Minibinder mutations against a bacterial multi-ubiquitin domain-containing protein

A tyrosine on a beta strand is the landmark of the binding site on the target, a bacterial multi-ubiquitin domain-containing protein. Small hydrophobic side chains lie nearby, with charged and polar residues around them. The binder is a 91-residue minibinder. All structures and binding outcomes described here are computed, and none is measured.

Target sequence: MHSPDQQADSAGAAAHGGNTDQAHEYEIVVNARQVDVSKGTLSYIEVVRLAFEHPVIDENTIYTVAYKRGHGDKPEGTMVDGDTVKIKNGMIFYVTPTNRS

Starting binder sequence: SEEERAKRLMLRLRRAFARRLGLDGRVRYKRRLELFQADFRRDGRPARISAVAYFDRAEGRLVFLLSDAARRVYEFTEREFRRFLAEVERQ

Predicted starting complex, target first:
């Protein structure tokens, strides 16, 4: 027997177990471009790929990644390959290649 | 401080672009994002220049990054940025 409670609740349902969570979107800045991301954490390489459409990735090209307005106890910092950082609305990333001096 | 100097140069850039473009473009300095943006038309096509600045601790100097609508990024020393700024200020 099918319970009638299911049909009534779906019509005006206000409470649910969070099973239909929408992806969170964060507004950040990467190299002077506003970018919306849905991930709460970004790795170094993900940030580099947000900065450049086709980044050169080889042993002669290293990217400096710096950021401001990060979370709590580390509001500013840098990233190297292998690092991740928690994303917050209004974070600002600066990504430059360092393959010359 | 270097941060204050960078902000003053960015606001100067905003004023220079605003004067040069008049009503033919939109120029903003978004203080919350520390971001300069100018939207305008060049050769009948939309164009954008955006800019940010930061202090490169490893090199001990300010860096200015300019970006266009095609995601090309141009890195400027402070001297190069001041030269660019002076060009914009020339009508």
């Amino acid at each position: 027997m099918h319970s009638p409670d299911q049909q009534a609740d779906s019509a005006g349902a206000a409470a649910h177990g969070g099973n239909t969570d929408q992806a969170h979107e964060y507004e950040i800045v990467v190299n002077a471009r506003q970018v919306d991301v849905s991930k709460g954490t970004l790795s170094y390489i993900e940030v580099v790929r947000l900065a450049f459409e086709h980044p050169v990735i080889d042993e002669n090209t290293i990217y400096t990644v710096a950021y401001k307005r990060g979370h709590g106890d580390k509001p500013e910092g840098t990233m190297v390959d292998g690092d991740t950082v928690k994303i917050k609305n209004g974070m600002i990333f600066y990504v430059t290649p360092t393959n010359r001096s | 401080s270097e941060e204050e100097r960078a902000k003053r140069l960015m606001l100067r850039l905003r004023r220079a672009f605003a004067r040069r473009l008049g009503l033919d473009g939109r120029v903003r300095y978004k203080r919350r994002l520390e971001l300069f943006q100018a939207d305008f038309r060049r050769d009948g096509r939309p164009a954008r220049i955006s800019a940010v600045a930061y202090f490169d601790r490893a090199e001990g100097r300010l860096v200015f990054l300019l970006s266009d609508a095609a995601r090309r990024v141009y890195e400027f020393t402070e001297r190069e940025f001041r030269r660019f700024l002076a060009e914009v200020e020339r009508q």

In the starting model, binder Val52 and Tyr54 rest on that tyrosine, target Tyr94. Binder Leu33 and Leu35 cover a neighbouring patch that includes target Val29, Ala32 and Gln34. Binder Arg32 forms a salt bridge with target Glu27, and binder Glu34 pairs with target Lys68 and Arg69. Mutations always refer to the binder. Each candidate is made from the running best, initially the starting design, and is compared with it.

L33E+L35F, compared with the running best, is predicted to reduce affinity for the target. Binder Leu33, in a loop, packs against target Val29, Gln34 and Gly90, while Leu35 in strand 2 lies on target Ala32 and Gln34. The candidate has no reliable bound structure. Glutamate may be costly to bury and phenylalanine may be too bulky, but the pair does not separate these possibilities. Both leucines stay.

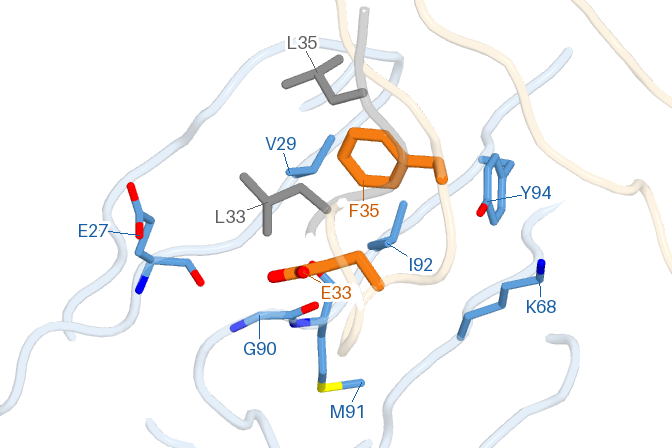
L33E+L35F laid onto the earlier pose near target Val29, Gly90 and Ile92, with old side chains gray, new ones orange and target residues blue. Here and below, any dashes link polar atoms that lie close in one sampled model; the text follows the consensus of the predictions, so the two can differ.

Consider K30Y+A53L, which tends to worsen predicted binding. Binder Lys30 in strand 1 hydrogen-bonds to target Gln34, and Ala53 in strand 3 only grazes target Tyr94. With both replaced, the binder cannot be placed with confidence. Loss of the flexible lysine donor or crowding by the leucine could be responsible, and neither mutation is kept.

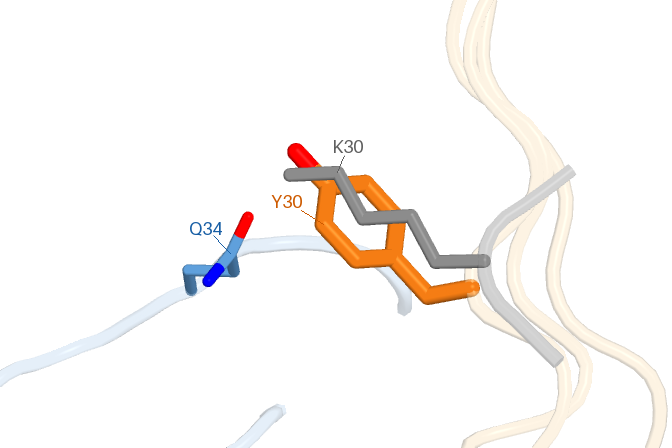
K30Y laid onto the earlier pose beside target Gln34.

Model output for A58R+V73L shows improved binding to the target. Binder position 58, in a loop, has no persistent target contact as either residue. In strand 5, Leu73 packs on target Asn31 as valine did, while elsewhere binder Glu3 loses its salt bridge to target Lys68. The longer leucine may fit Asn31 more closely, but the contacts show no clear source for the gain, and neither mutation can be credited alone. This candidate becomes the running best.

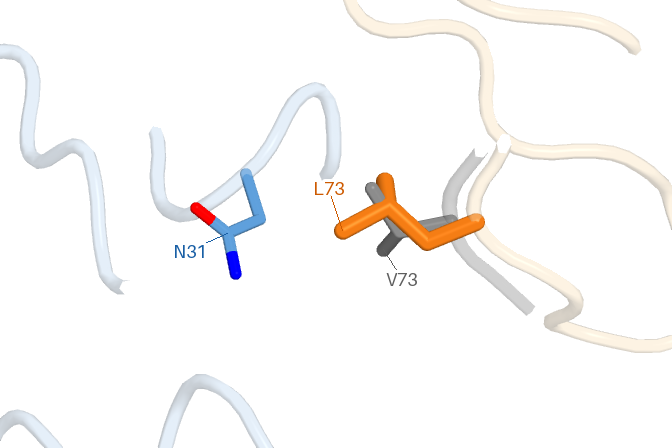
V73L beside target Asn31, with the old binder laid onto the new pose.

R20D is predicted to roughly preserve affinity for the target. Binder position 20 lies in helix 1 and makes no steady contact with the target before or after the charge reversal, which probably explains the tolerance. The pose shifts without a clear benefit, and Arg20 is retained.

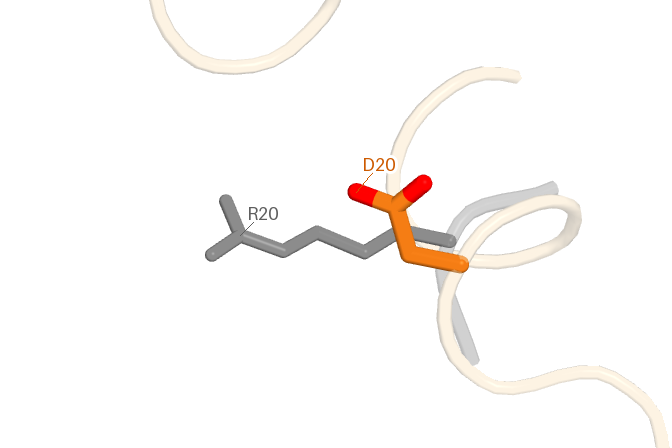
R20D with the old binder laid onto the new pose and no target residue close enough to draw.

Next comes A70K, which tends to leave predicted binding alone. Neither alanine nor lysine at this binder loop position engages the target consistently. The added positive charge appears to find no lasting partner, and the running best is unchanged.

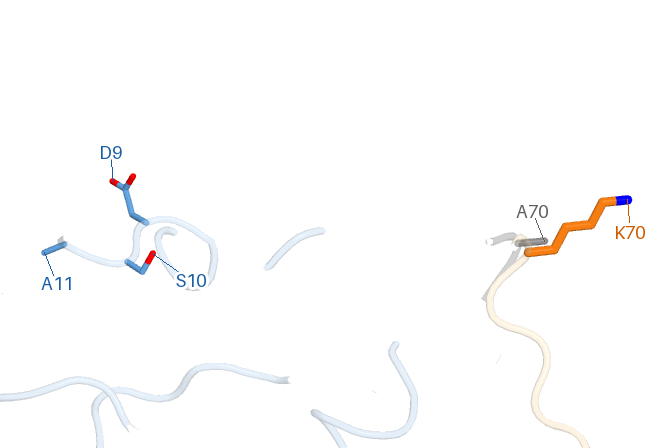
A70K with target Asp9, Ser10 and Ala11.

For A69T, the model returns essentially unaltered binding. Threonine adds a hydroxyl and a branch to the same binder loop, but like alanine it forms no stable contact with the target. The mutation is not carried forward.

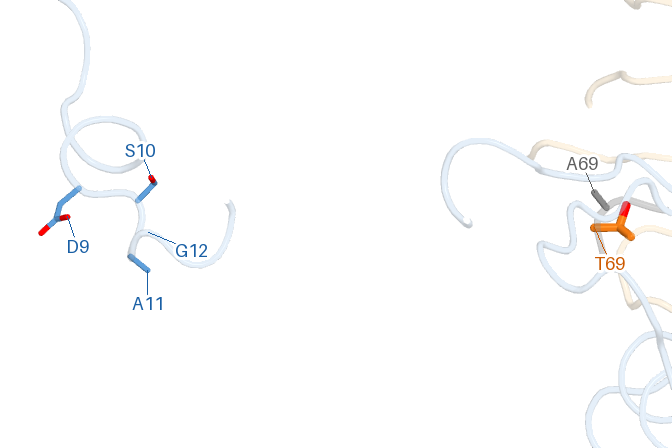
A69T with target Asp9, Ser10, Ala11 and Gly12.

Relative to the running best, R72F is expected to reduce affinity. Binder position 72 is in strand 5 and has no sustained target contact as arginine or phenylalanine, so the interface does not explain the decline. An aromatic ring in place of a charged side chain may suit the binder's own surface less well. Arg72 stays.

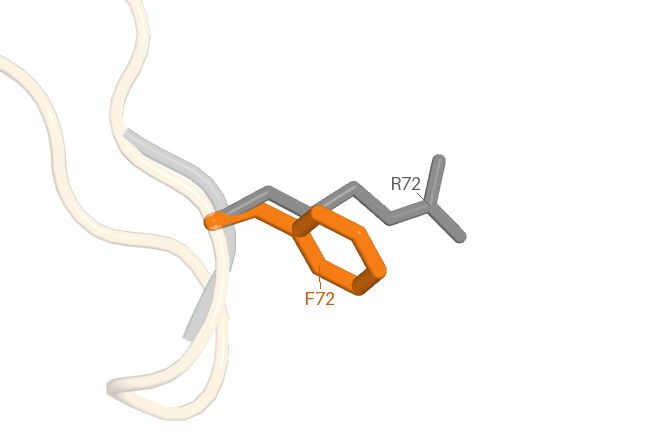
R72F with the old binder laid onto the new pose and no target residue within drawing range.

Consider L35I+L73Q, which sharply worsens modelled binding. In the running best, binder Leu35 packs on target Ala32 and Leu73 on target Asn31, and the candidate yields no dependable complex. Isoleucine moves the side-chain branch next to the backbone, while glutamine replaces a nonpolar tip with an amide. Either could spoil the packing on these adjacent target residues, and both are discarded.

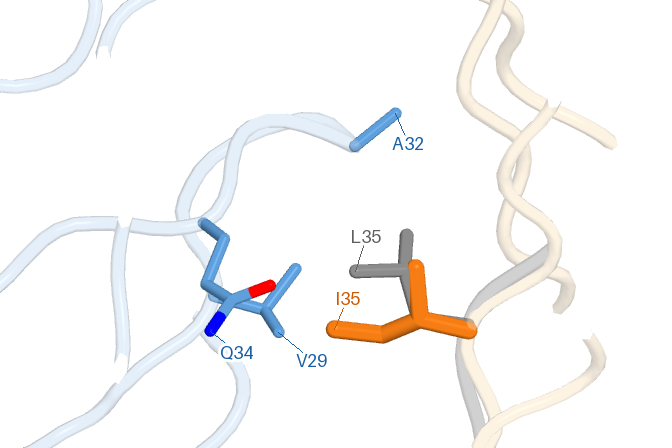
L35I laid onto the earlier pose near target Val29, Ala32 and Gln34.

Model output for R32Q+L35E indicates severely impaired binding. Binder Arg32, in a loop, forms a salt bridge with target Glu27 and a backbone hydrogen bond with target Arg69. Glutamine cannot supply the charge for that bridge, and Glu35 puts a carboxylate where leucine covered the methyl group of target Ala32. No convincing pose emerges, and either change could account for this. The running best stands.

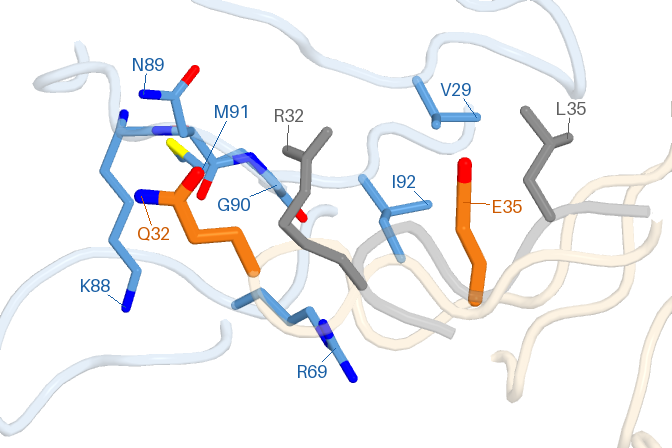
R32Q+L35E laid onto the earlier pose near target Val29, Arg69, Gly90 and Ile92.

R72K is predicted to keep affinity about level. Lysine, like arginine, makes no steady target contact from this strand 5 position. Together with R72F, the result suggests that the position prefers a charged, flexible side chain to an aromatic one, for reasons not visible at the interface. Arginine is retained.

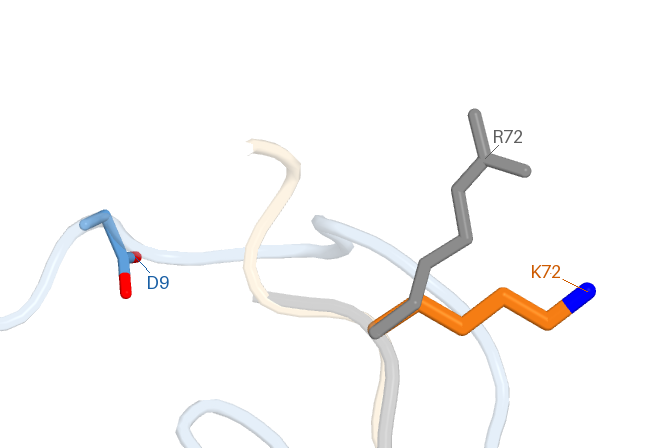
R72K with target Asp9.

Take E34D+L65K, which greatly weakens predicted binding. Binder Glu34 in strand 2 forms salt bridges with target Lys68 and Arg69 and packs on Arg69 and Ile92. Binder Leu65 in strand 4 rests on target Asn31. The candidate's placement is too uncertain to assign contacts. Aspartate keeps the charge but has less reach, and lysine brings a charge into a packing position, so both are plausible causes. Neither is adopted.

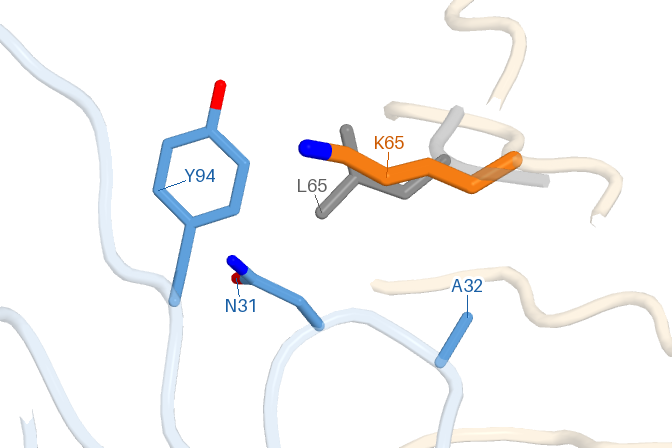
L65K laid onto the earlier pose near target Asn31, Ala32 and Tyr94.

The model's result for Y74M is impaired binding. Neither residue at this strand 5 position of the binder touches the target consistently, leaving the loss unexplained by contacts. Tyrosine generally favors beta strands and may help support the sheet that presents its neighbours, Leu73 and Glu75. Tyr74 stays.

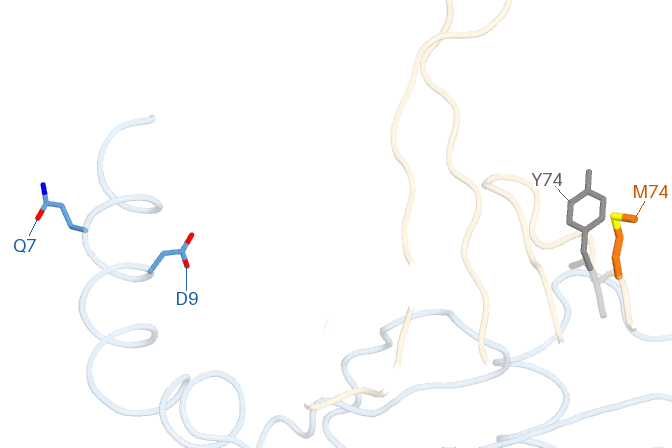
Y74M with target Gln7 and Asp9.

Y54F, compared with the running best, is predicted to enhance affinity greatly. Binder Tyr54 in strand 3 packs only on target Tyr94, whereas Phe54 packs on target Lys68, Ile92 and Tyr94, and the pose shifts. Binder Val52 gains packing on target Val29 and Ile92, and binder Leu33 gains a backbone hydrogen bond to target Arg69. In exchange, binder Arg32 loses its backbone bond to Arg69, Glu34 its salt bridge to Lys68, and Leu35 its contact with target Ala32.

The mutation removes only a hydroxyl, a group that is costly to bury without a hydrogen-bond partner. Its absence probably lets the ring settle among the nonpolar parts of the three target side chains, drawing the surrounding strand into a closer fit. This candidate becomes the running best.

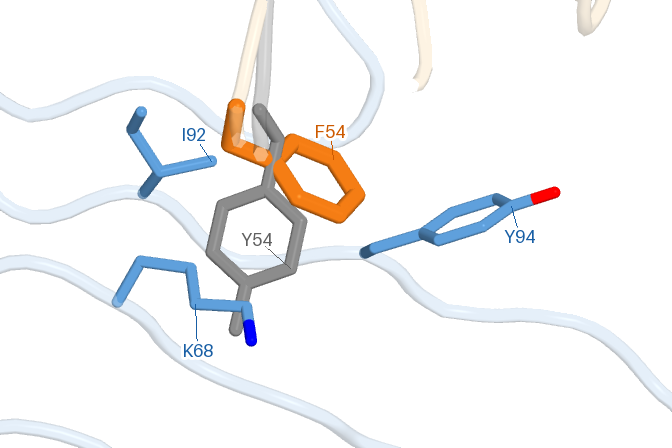
Y54F with target Lys68, Ile92 and Tyr94, the old binder laid onto the new pose.

Consider F55Y, which tends to leave modelled binding where it is. Binder Phe55 in strand 3 makes a backbone hydrogen bond to target Lys68, while Tyr55 only brushes target Lys68 and Glu76. Despite that change in contacts, the added hydroxyl seems to matter little here, perhaps because neighbouring side chains along a strand point in opposite directions. Phe55 is retained.

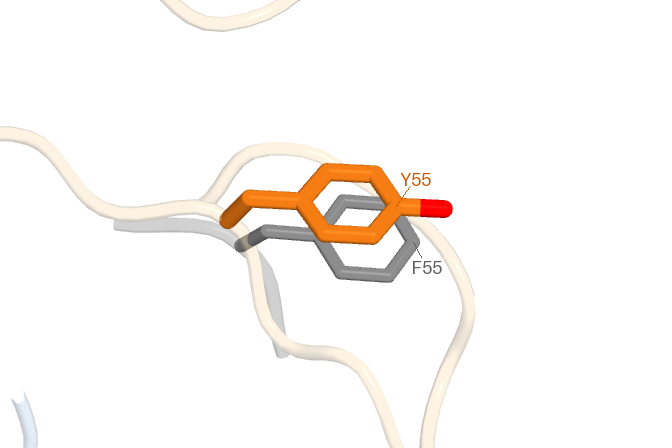
F55Y, with no target residue near enough to be drawn.

Model output for K30P shows a large loss of binding, with no trustworthy pose. Proline removes the lysine side chain from the binder position that hydrogen-bonds to target Gln34. It also lacks a backbone amide hydrogen and fits poorly in most strands. The loss may therefore reflect distortion of strand 1 as well as the missing bond, and Lys30 stays.

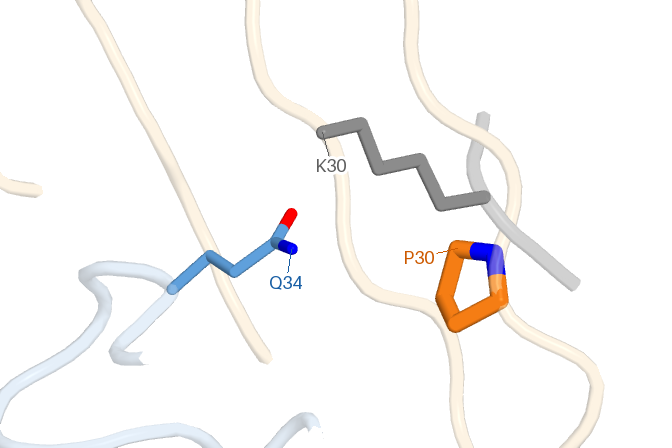
K30P laid onto the earlier pose beside target Gln34.

A53I+S67A is predicted to reduce affinity for the target. The backbone hydrogen bond from binder position 53 moves from target Arg69 to Lys68. In strand 4, binder Ala67 packs on target Ala32 as well as Arg33, which serine already touched. Binder Arg32 regains its backbone bond to Arg69, and Glu34 regains its Lys68 salt bridge and Ile92 packing. However, binder Leu33 loses its backbone bond to Arg69, Val52 leaves target Val29, and Leu73 leaves target Tyr94. These changes partly reverse the arrangement that came with Y54F, which may explain the decline, though neither mutation is isolated. The pair is dropped.

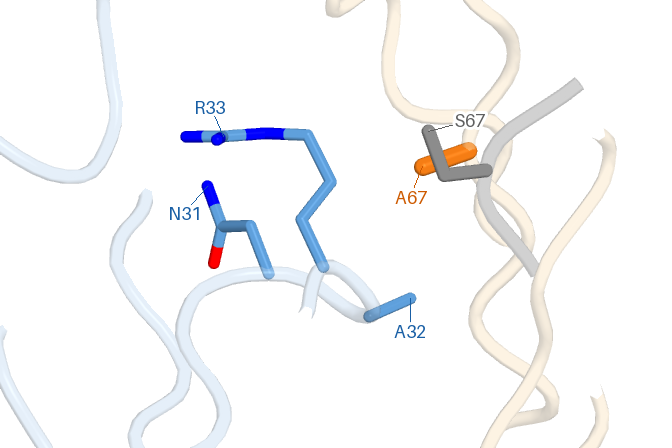
S67A with target Asn31, Ala32 and Arg33.

Now consider L73M+E75D, which makes predicted binding much worse. Both positions lie in binder strand 5, where Leu73 packs on target Asn31 and Tyr94, and Glu75 both packs on Tyr94 and hydrogen-bonds to it. The candidate does not settle into a credible complex. Methionine is more flexible than leucine and aspartate is shorter than glutamate, so either may loosen the hold on the tyrosine. The running best is unchanged.

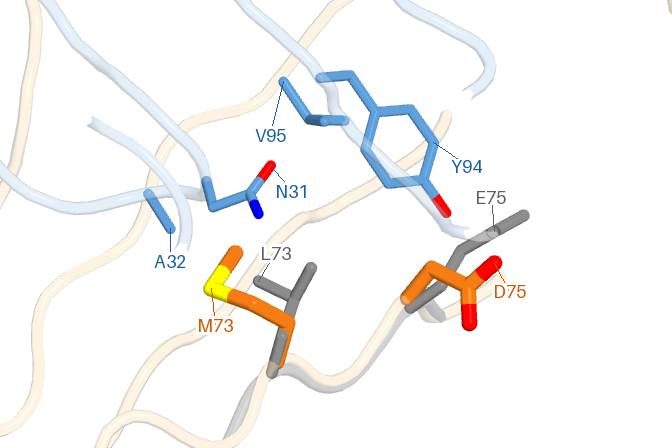
L73M+E75D laid onto the earlier pose near target Asn31, Ala32, Tyr94 and Val95.

For E34K+R57K, the model gives strongly impaired binding. Binder Lys34 still packs on target Arg69, but two positive charges now sit close together where glutamate made a salt bridge. In a binder loop, Lys57 keeps arginine's packing on target Glu76 but loses the salt bridge to it. The pose shifts, with binder Val52 leaving target Ile92 and binder Ser67 leaving target Arg33. Repulsion and the lost ion pairs offer a likely explanation, although each mutation's share is unknown. Neither is kept.

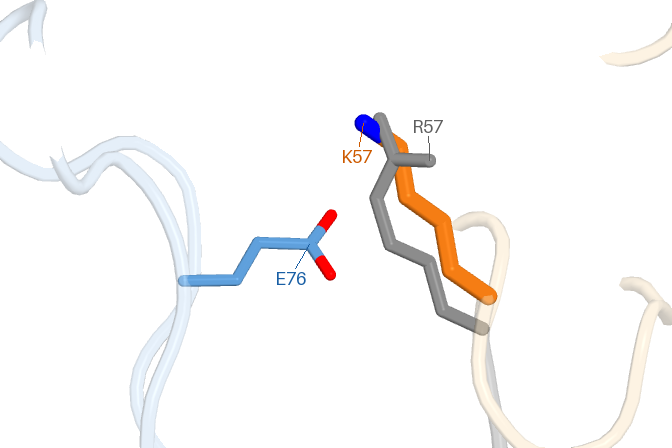
R57K beside target Glu76, with the old binder laid onto the new pose.

The best design overall is A58R+V73L+Y54F. It has a confidently modelled interface and is predicted to bind far better than the starting design.

Final binder sequence: SEEERAKRLMLRLRRAFARRLGLDGRVRYKRRLELFQADFRRDGRPARISAVAFFDRREGRLVFLLSDAARRLYEFTEREFRRFLAEVERQ

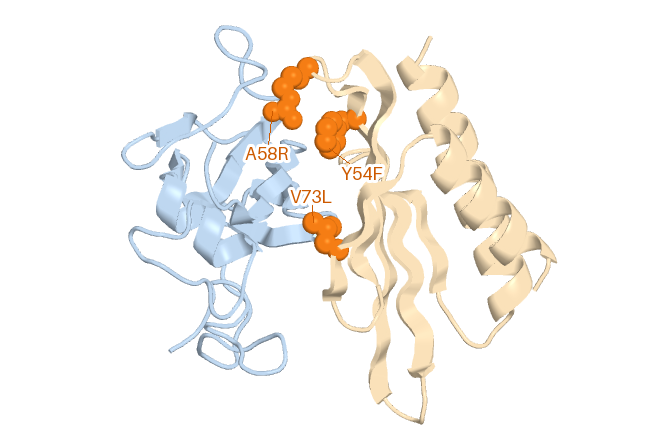
The whole final complex, with the target pale blue, the binder pale orange and side chains that differ from the start as orange spheres.

The predictions favor a binder that covers target Val29, Ile92 and Tyr94 with closely fitted nonpolar side chains. The clearest preference is for phenylalanine over tyrosine at binder position 54. Around it, binder Val52 covers target Val29, Ala32 and Ile92, Leu33 and Leu35 lie on target Val29 and Gln34, and Leu65 and Leu73 rest on target Tyr94. The backbones of binder Leu33, Ala53 and Phe55 hydrogen-bond to target Arg69 or Lys68. At the rim, the models favor long, complementary side chains: binder Arg32 for target Glu27, Glu34 for Arg69, Arg57 for Glu76, Lys30 for Gln34 and Glu75 for Tyr94.

The changes to avoid, on these predictions, are charged or polar replacements for the interface leucines, shortening or reversing the charge of the contacting glutamates, and larger side chains at position 53, although all of that evidence comes from paired mutations. Single mutations argue against proline at 30, phenylalanine at 72 and methionine at 74, the latter two despite having no steady target contact. The substitutions tried at 20, 55, 69 and 70 are tolerated but bring no predicted gain.